Designing a minibinder against a Bacteroidota thioredoxin

Our target is a thioredoxin from Bacteroidota, or possibly one domain of that protein. The site we are looking at is built mostly from helices. One stretch is rich in lysine and arginine, and beside it lies a patch of glutamine, valine and asparagine side chains.

Here is the target sequence: MKEIITKSLENTYTYLEYKNLVKHLLAEGKSTGPNQSEALTNYSLLNDKRMKRLDKTIKLTENTQLEIAKVTAPQTWLVITEGWCGDAAQNLPVIAKMASLNSNIELKLVLRDENLELMDLFLTNGGRSIPKLIILDNDLNVLNTWGPRPSIATKMVADYKAEHGALDANFKQDLQVWYNKDKGQSTQNDFVEMIQKLFVKEA

And here is the starting design, a helical minibinder of 70 residues: QFFDVDGLSPEELQHLVEQIIFEFFKPESDEENIRRLAEKLREEFGMSAERAEAMARYMMLGEEGEEVFR

Modelled complex:
């Protein structure tokens, strides 16, 4: 486990570098990853605009700010992502804004399809789902994981599948409208809970 | 075909505009994308020039959120 994590940490992006990579590839008519198509490029274009918009509009609550400030030991927030992933575009701006509040937290991003050994250590229900965040201490121990969606959205997906058997176009639209209404609050709440659990373990 | 956007919530309208961006736009400068999106919003949705400009700037740059949805 630590050997694979160390290997992936050799080539990471900051959030700014990741956004610049996405933008650079779009100028060439491309998305991230080894597979290229017009559809993936169009998703990546939409996600570029989502990230730019959310970087300006996401507001962190006072409670989120207070809880993030409680992290006093160095942590790495390692995120597995791809430019074409809509859930990544909706959540990375929130995650980056939280990480920026505390100099003990370093946000590092890697591309899924360049880091498959890492991705396979952190599957979601057996799938290579992204974004996936891995919280590491200074010794590269895994403190927690998060993703691909905030817990409320994960429940929405599960409830819809239980009722309707599969996801469809109507649900996919409803999920995006839900993200637009939620404005990053559910993601913040998940991270506050994760931080609080770390301090309970220490007590 | 003209679509009646007055029946949409702000969040539904935002999603609909994202579908327009997905279907019709290429990587270009932000100012060019703003002009093109504002023109499309006027043509397809009958938005006023002021609302279309505000919506386009919000969607491309994150500027001026509240007046956009009035």
């Amino acid at each position: 486990m630590k050997e694979i994590i160390t290997k992936s940490l050799e080539n990471t992006y900051t959030y700014l570098e990741y956004k610049n990579l996405v933008k650079h590839l779009l100028a060439e008519g491309k998305s991230t990853g080894p597979n290229q198509s017009e559809a993936l490029t169009n998703y990546s274009l939409l996600n570029d605009k989502r990230m730019k918009r959310l970087d300006k509009t996401i507001k962190l609550t006072e409670n989120t700010q207070l809880e993030i400030a409680k992290v006093t030991a160095p942590q790495t927030w390692l995120v597995i992502t791809e430019g074409w992933c809509g859930d990544a575009a909706q959540n990375l701006p929130v995650i980056a804004k939280m990480a920026s509040l505390n100099s003990n937290i370093e946000l590092k991003l890697v591309l899924r399809d360049e880091n498959l050994e890492l991705m396979d250590l952190f599957l979601t229900n057996g799938g290579r789902s992204i974004p996936k965040l891995i919280i590491l201490d200074n010794d590269l121990n895994v403190l927690n994981t998060w993703g691909p969606r905030p817990s409320i959205a994960t429940k929405m997906v599960a409830d819809y599948k239980a009722e309707h058997g599969a996801l469809d176009a109507n649900f996919k639209q409803d999920l995006q409208v839900w993200y637009n209404k939620d404005k990053g609050q559910s993601t913040q709440n998940d991270f506050v809970e994760m931080i609080q659990k770390l301090f309970v373990k220490e007590a | 075909q003209f679509f009646d956007v007055d029946g949409l919530s702000p969040e539904e309208l935002q999603h609909l505009v994202e579908q327009i961006i997905f279907e019709f736009f290429k990587p270009e400068s932000d100012e060019e994308n703003i002009r093109r999106l504002a023109e499309k919003l006027r043509e397809e949705f009958g938005m006023s020039a002021e609302r279309a400009e505000a919506m386009a700037r919000y969607m491309m740059l994150g500027e001026e959120g509240e007046e956009v949805f009035r």

Every structure and every effect on binding that follows is a computer prediction, and none has been measured. Each trial mutates the running best and is compared with it, beginning with the starting design.

Trial 1. We begin with p.Asp30Asn and p.Leu61Met together, and the result is a large predicted loss. In the starting design, Asp30 on the binder's second helix forms salt bridges with target Lys49 and Lys52. Leu61, on the third helix, rests against Lys52 and makes a backbone hydrogen bond to target Lys56. The variant cannot be placed reliably on the target, so we have no new contacts to read. Removing a negative charge beside those lysines is a plausible cause, but the methionine may share the blame.

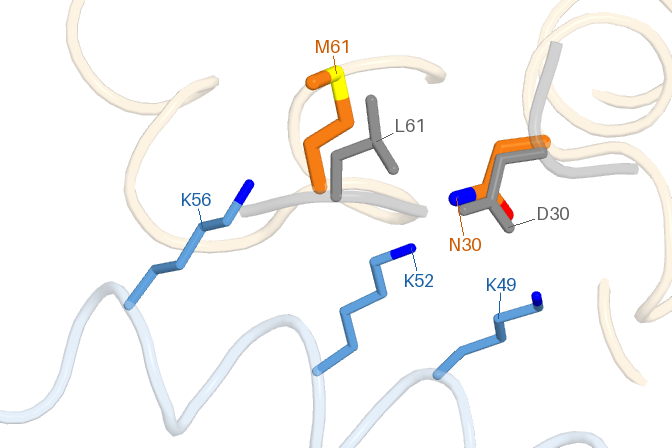
The p.Asp30Asn and p.Leu61Met variant is laid onto the earlier design's pose, with old side chains in gray, new ones in orange, and target Lys49, Lys52 and Lys56 in blue. Here and below, any dashes link polar atoms that lie close in one sampled model; the text goes by what most predictions agree on, which may be fewer bonds.

Trial 2. Now take p.Leu61Tyr alone: it underperforms the running best in silico by a wide margin. Where leucine lies against target Lys52, the tyrosine variant has no dependable binding geometry. A backbone hydrogen bond like the one to Lys56 needs no particular side chain, so we may suspect that the larger, stiffer ring fits poorly here.

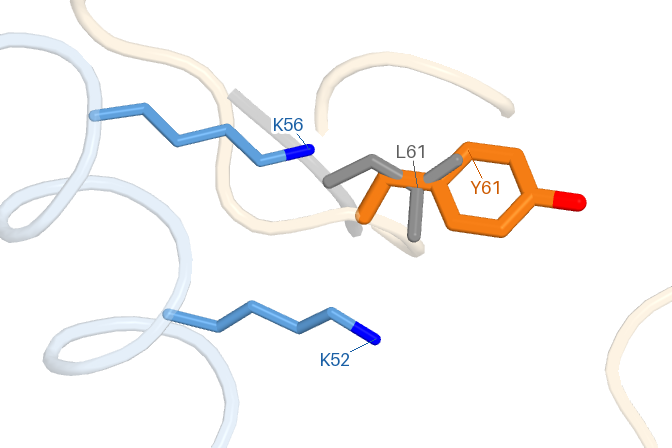
Here p.Leu61Tyr is superimposed on the earlier design's pose, beside target Lys52 and Lys56.

Trial 3. Combining p.Glu18Lys with p.Met60Phe gives a large predicted loss. Glu18, on the binder's first helix, touches target Leu46 and Arg50 and pairs its charge with Arg50 and Arg53. Met60, on the third helix, leans on target Lys49. No trustworthy complex emerges for the variant. We would expect those arginines to repel a lysine, although we cannot separate that from the effect of the phenylalanine.

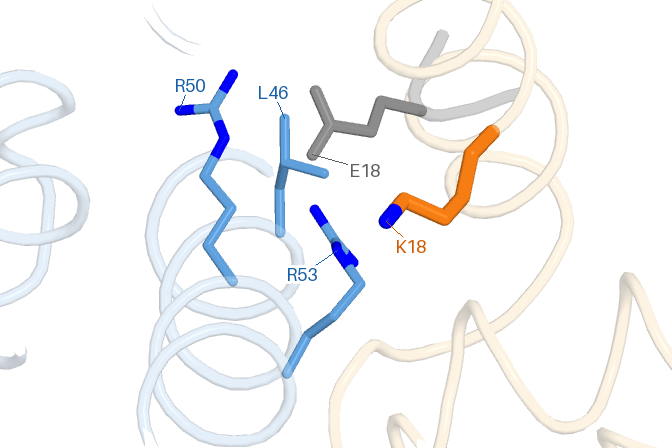
Target Leu46, Arg50 and Arg53 are drawn around p.Glu18Lys, with the variant laid onto the earlier design's pose.

Trial 4. With p.Glu11Gln and p.Glu18Phe, both on the first helix, the design underperforms badly in silico. Binder Glu11 ordinarily sits against target Asn180 and Lys181, with a backbone hydrogen bond to Asn180, while Glu18 holds the arginines. The variant's placement is too uncertain to interpret. Both mutations remove negative charge facing a basic surface, which may be the problem, but neither is tested alone.

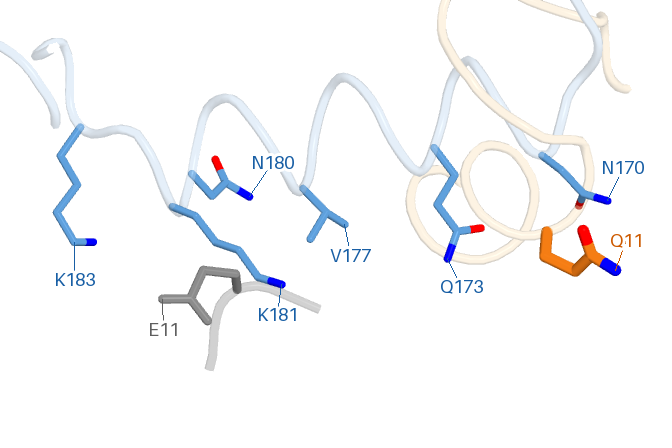
Overlaid on the earlier design's pose, p.Glu11Gln appears with target Asn170, Gln173, Val177, Asn180, Lys181 and Lys183.

Trial 5. Next come p.His15Leu and p.Tyr58Leu, and the predicted loss is large. His15, on the binder's first helix, lies across target Gln173, Gln176 and Val177, and Tyr58, on the third, lies against target Arg53. With leucines there, no convincing bound arrangement appears. Each mutation trades a flat ring with a polar group for a branched hydrocarbon, so perhaps one or both positions need the ring.

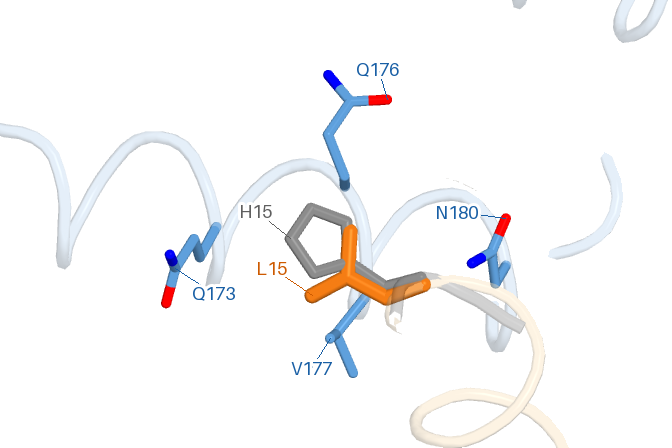
This view shows p.His15Leu among target Gln173, Gln176, Val177 and Asn180.

Trial 6. The pair p.Gln14Glu and p.Ile34Val brings a predicted gain. Gln14, on the binder's first helix, touches target Asn180 and hydrogen-bonds to it. Glutamate stays against Asn180 but trades the hydrogen bond for a salt bridge with target Arg53. Position 34, on the second helix, has no consistent target contact before or after, and elsewhere binder Leu61 loses its packing against Lys52. The new charge pair is the likelier explanation, though an indirect contribution from valine remains possible. Both mutations go forward into the running best.

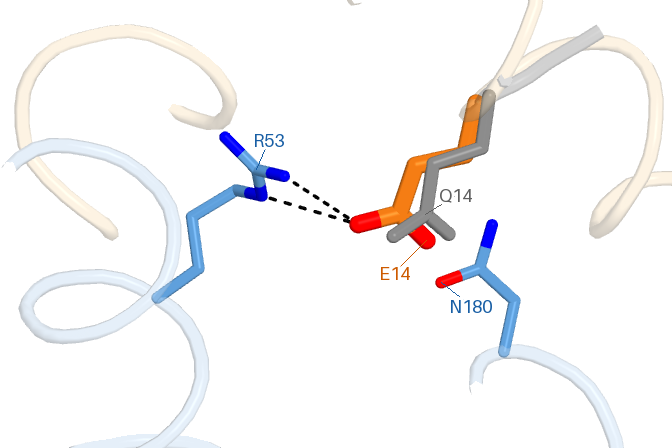
The mutation p.Gln14Glu is shown with target Arg53 and Asn180.

Trial 7. On that background, p.Glu18Gln with p.Tyr58Phe underperforms heavily in silico. Chemically these are small changes: glutamine keeps the shape of Glu18 without the charge that pairs with target Arg50 and Arg53, and phenylalanine keeps the ring that meets Arg53 without its hydroxyl. Yet the variant finds no reliable position on the target. Every replacement of Glu18 has now accompanied a large loss, which suggests its charge matters, but each came with a second mutation.

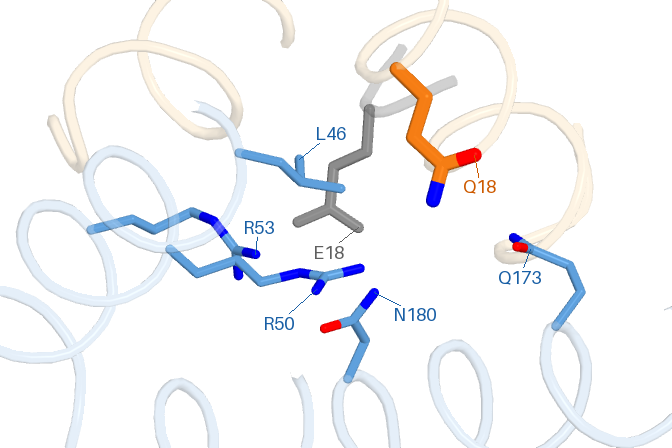
Around p.Glu18Gln we see target Leu46, Arg50, Arg53, Gln173 and Asn180.

Trial 8. Pair p.Tyr58Phe with p.His15Glu instead, and we get a large predicted loss. The original rings meet target Arg53 and the patch around Val177, respectively, and the modelled complex is too doubtful to say what replaces those contacts. Glutamate may suit that uncharged patch poorly. Notice, though, that this trial and the previous one share p.Tyr58Phe, so the missing hydroxyl could contribute to both.

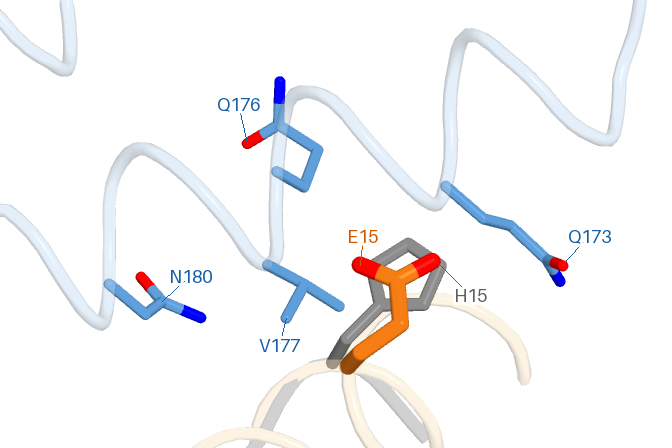
Target Gln173, Gln176, Val177 and Asn180 frame p.His15Glu.

Trial 9. For p.Phe22Gln together with p.Met59Trp, the prediction is a steep loss. Phe22, on the binder's first helix, contacts target Asn42 and Tyr43. Met59, on the third, lies along target Arg53 and makes a backbone hydrogen bond to it. The variant has no well-defined binding mode. Glutamine gives up nonpolar surface and tryptophan puts rigid bulk in place of a flexible chain, and either could be responsible.

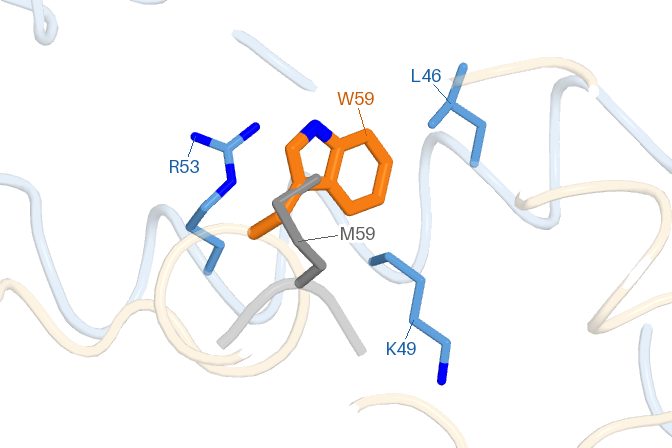
Here we see p.Met59Trp beside target Leu46, Lys49 and Arg53.

Trial 10. The single mutation p.Asp30Glu underperforms the running best in silico. Aspartate bridges to target Lys49 and Lys52, whereas glutamate keeps only Lys52. The charge is identical, so the likely issue is reach: an extra methylene seems to move the carboxylate away from where both lysines can share it.

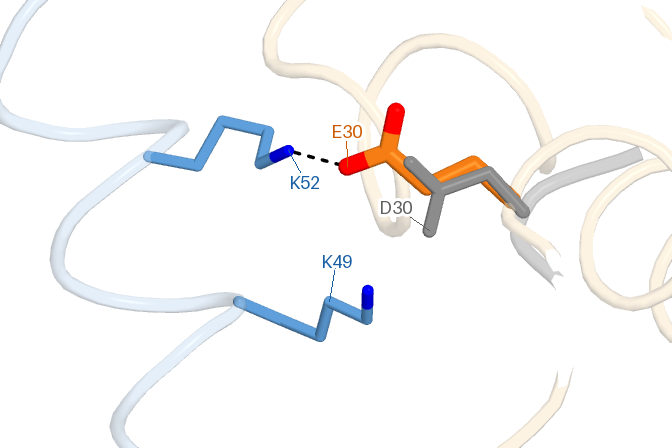
The mutation p.Asp30Glu is drawn with target Lys49 and Lys52.

Trial 11. Making p.Glu14Leu and p.Met60Phe together produces a large predicted loss. Leucine cannot form the salt bridge that binder Glu14 makes with target Arg53, and phenylalanine replaces the pliable methionine against target Lys49. We get no credible complex to inspect. The lost charge is a tempting explanation, but p.Met60Phe is also present in the large loss of trial 3, so both remain suspects.

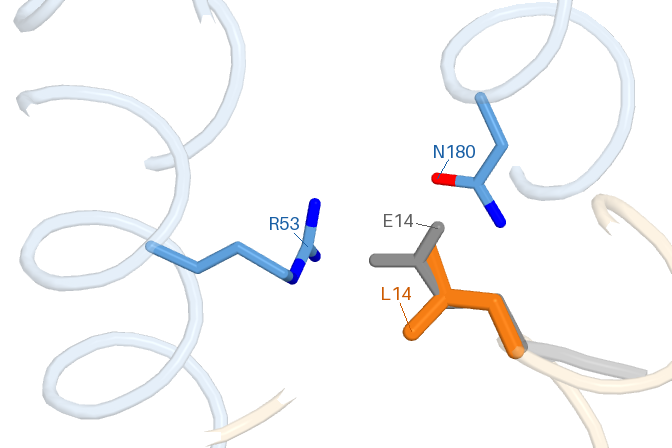
Target Arg53 and Asn180 appear next to p.Glu14Leu.

Trial 12. With p.Glu12Leu, predicted binding is essentially unchanged. Glu12, on the binder's first helix, rests on target Val177, while leucine only grazes Val177 and Gln173. Apparently this position depends little on its charge, and the hydrophobic replacement makes too little contact to help. The running best keeps Glu12.

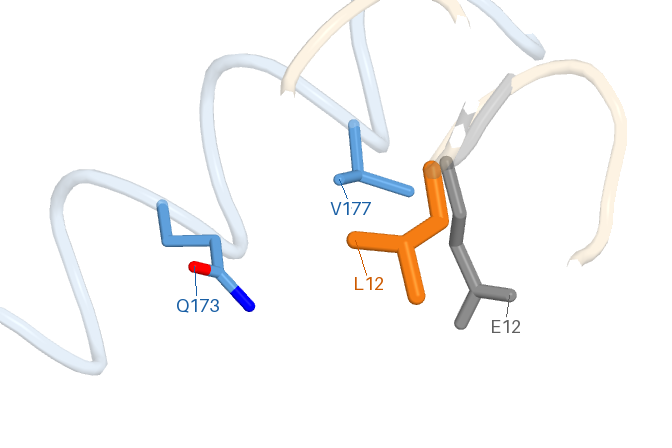
This close-up shows p.Glu12Leu with target Gln173 and Val177.

Trial 13. One residue away, p.Glu11Leu gives a large predicted loss. Leucine still touches target Asn180 and Lys181, and even reaches Val177. But the backbone hydrogen bond to Asn180 disappears, and binder His15 loses contact with target Gln176. One reading is that the helix sits differently without the glutamate, and the added nonpolar contact cannot compensate.

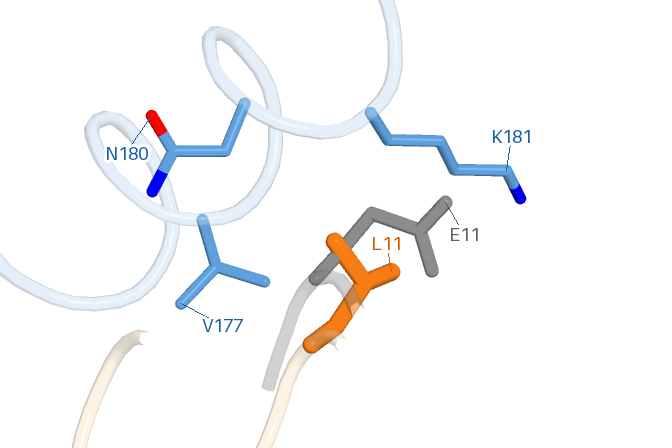
We see p.Glu11Leu alongside target Val177, Asn180 and Lys181.

Trial 14. The variant carrying p.His15Tyr outperforms the running best in silico. Tyrosine meets the same target residues as histidine, namely Gln173, Gln176 and Val177, so the contacts alone do not explain the gain. A larger ring may cover the patch more fully, which would fit the losses in the double mutants with leucine or glutamate here. Tyr15 joins the running best.

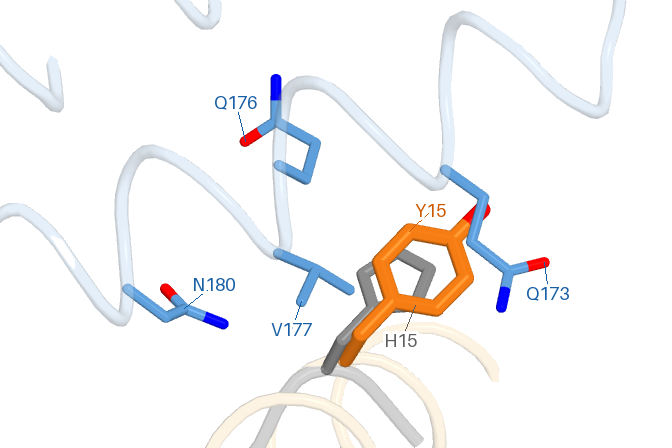
Shown with p.His15Tyr are target Gln173, Gln176, Val177 and Asn180.

Trial 15. The mutation p.Phe22Ile comes out as a predicted loss. Isoleucine keeps phenylalanine's contacts with target Asn42 and Tyr43 and adds Leu46, so touching more neighbours is no guarantee of a gain. A flat aromatic face may simply fit this surface better, an idea consistent with the glutamine variant in trial 9. Phe22 stays.

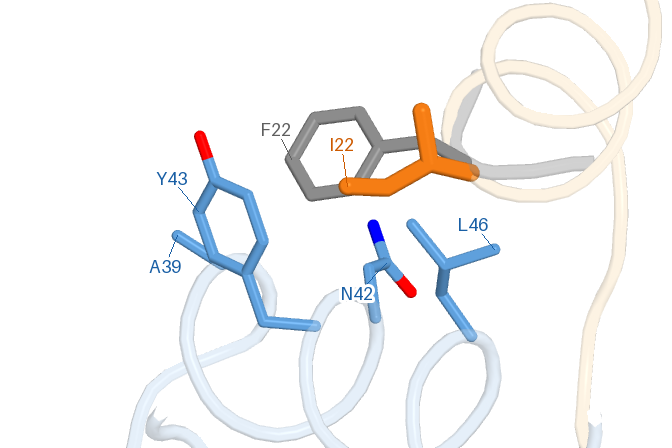
Target Ala39, Asn42, Tyr43 and Leu46 are drawn around p.Phe22Ile.

The overall best is therefore the design from trial 14, which carries p.Gln14Glu, p.His15Tyr and p.Ile34Val. It far outperforms the starting design in silico, and its interface is predicted with confidence.

Here is its sequence: QFFDVDGLSPEELEYLVEQIIFEFFKPESDEENVRRLAEKLREEFGMSAERAEAMARYMMLGEEGEEVFR

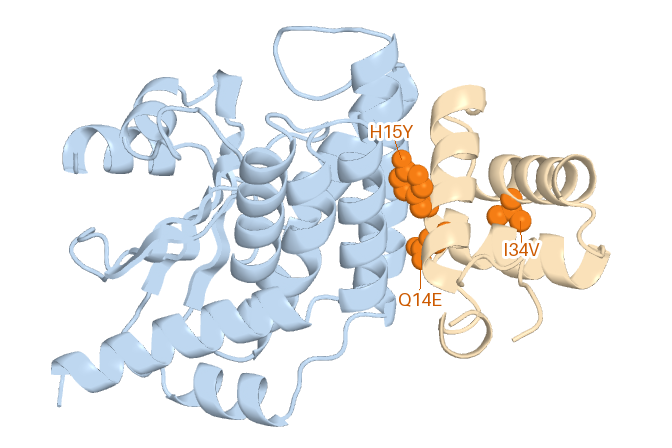
The whole final complex has the target in pale blue and the binder in pale orange, with orange spheres marking the side chains that differ from the start.

So what does this target want from a binder? The predictions favor well-placed acidic side chains facing its basic ones: binder Glu14 toward target Arg53, Glu18 toward Arg50 and Arg53, and the short Asp30 toward Lys49 and Lys52. They also favor binder Glu11, which hydrogen-bonds through the backbone to target Asn180 and, in the final model, pairs with Lys183.

On the uncharged patches they favor aromatic rings, with binder Tyr15 over target Gln173, Gln176 and Val177, and binder Phe22 against target Asn42 and Tyr43. The binder's third helix meets the basic stretch through Tyr58, Met59, Met60 and Leu61, and no variant that alters them does well, although only position 61 is tested alone. Binder position 12, by contrast, tolerates leucine.

The clearest things to avoid, on these predictions, are leucine at binder position 11, tyrosine at 61, isoleucine at 22 and the longer acid at 30. Removing the negative charge at 14 or 18, or putting bulky rings at 59 or 60, also looks unfavorable, with the caution that this evidence comes from paired mutations.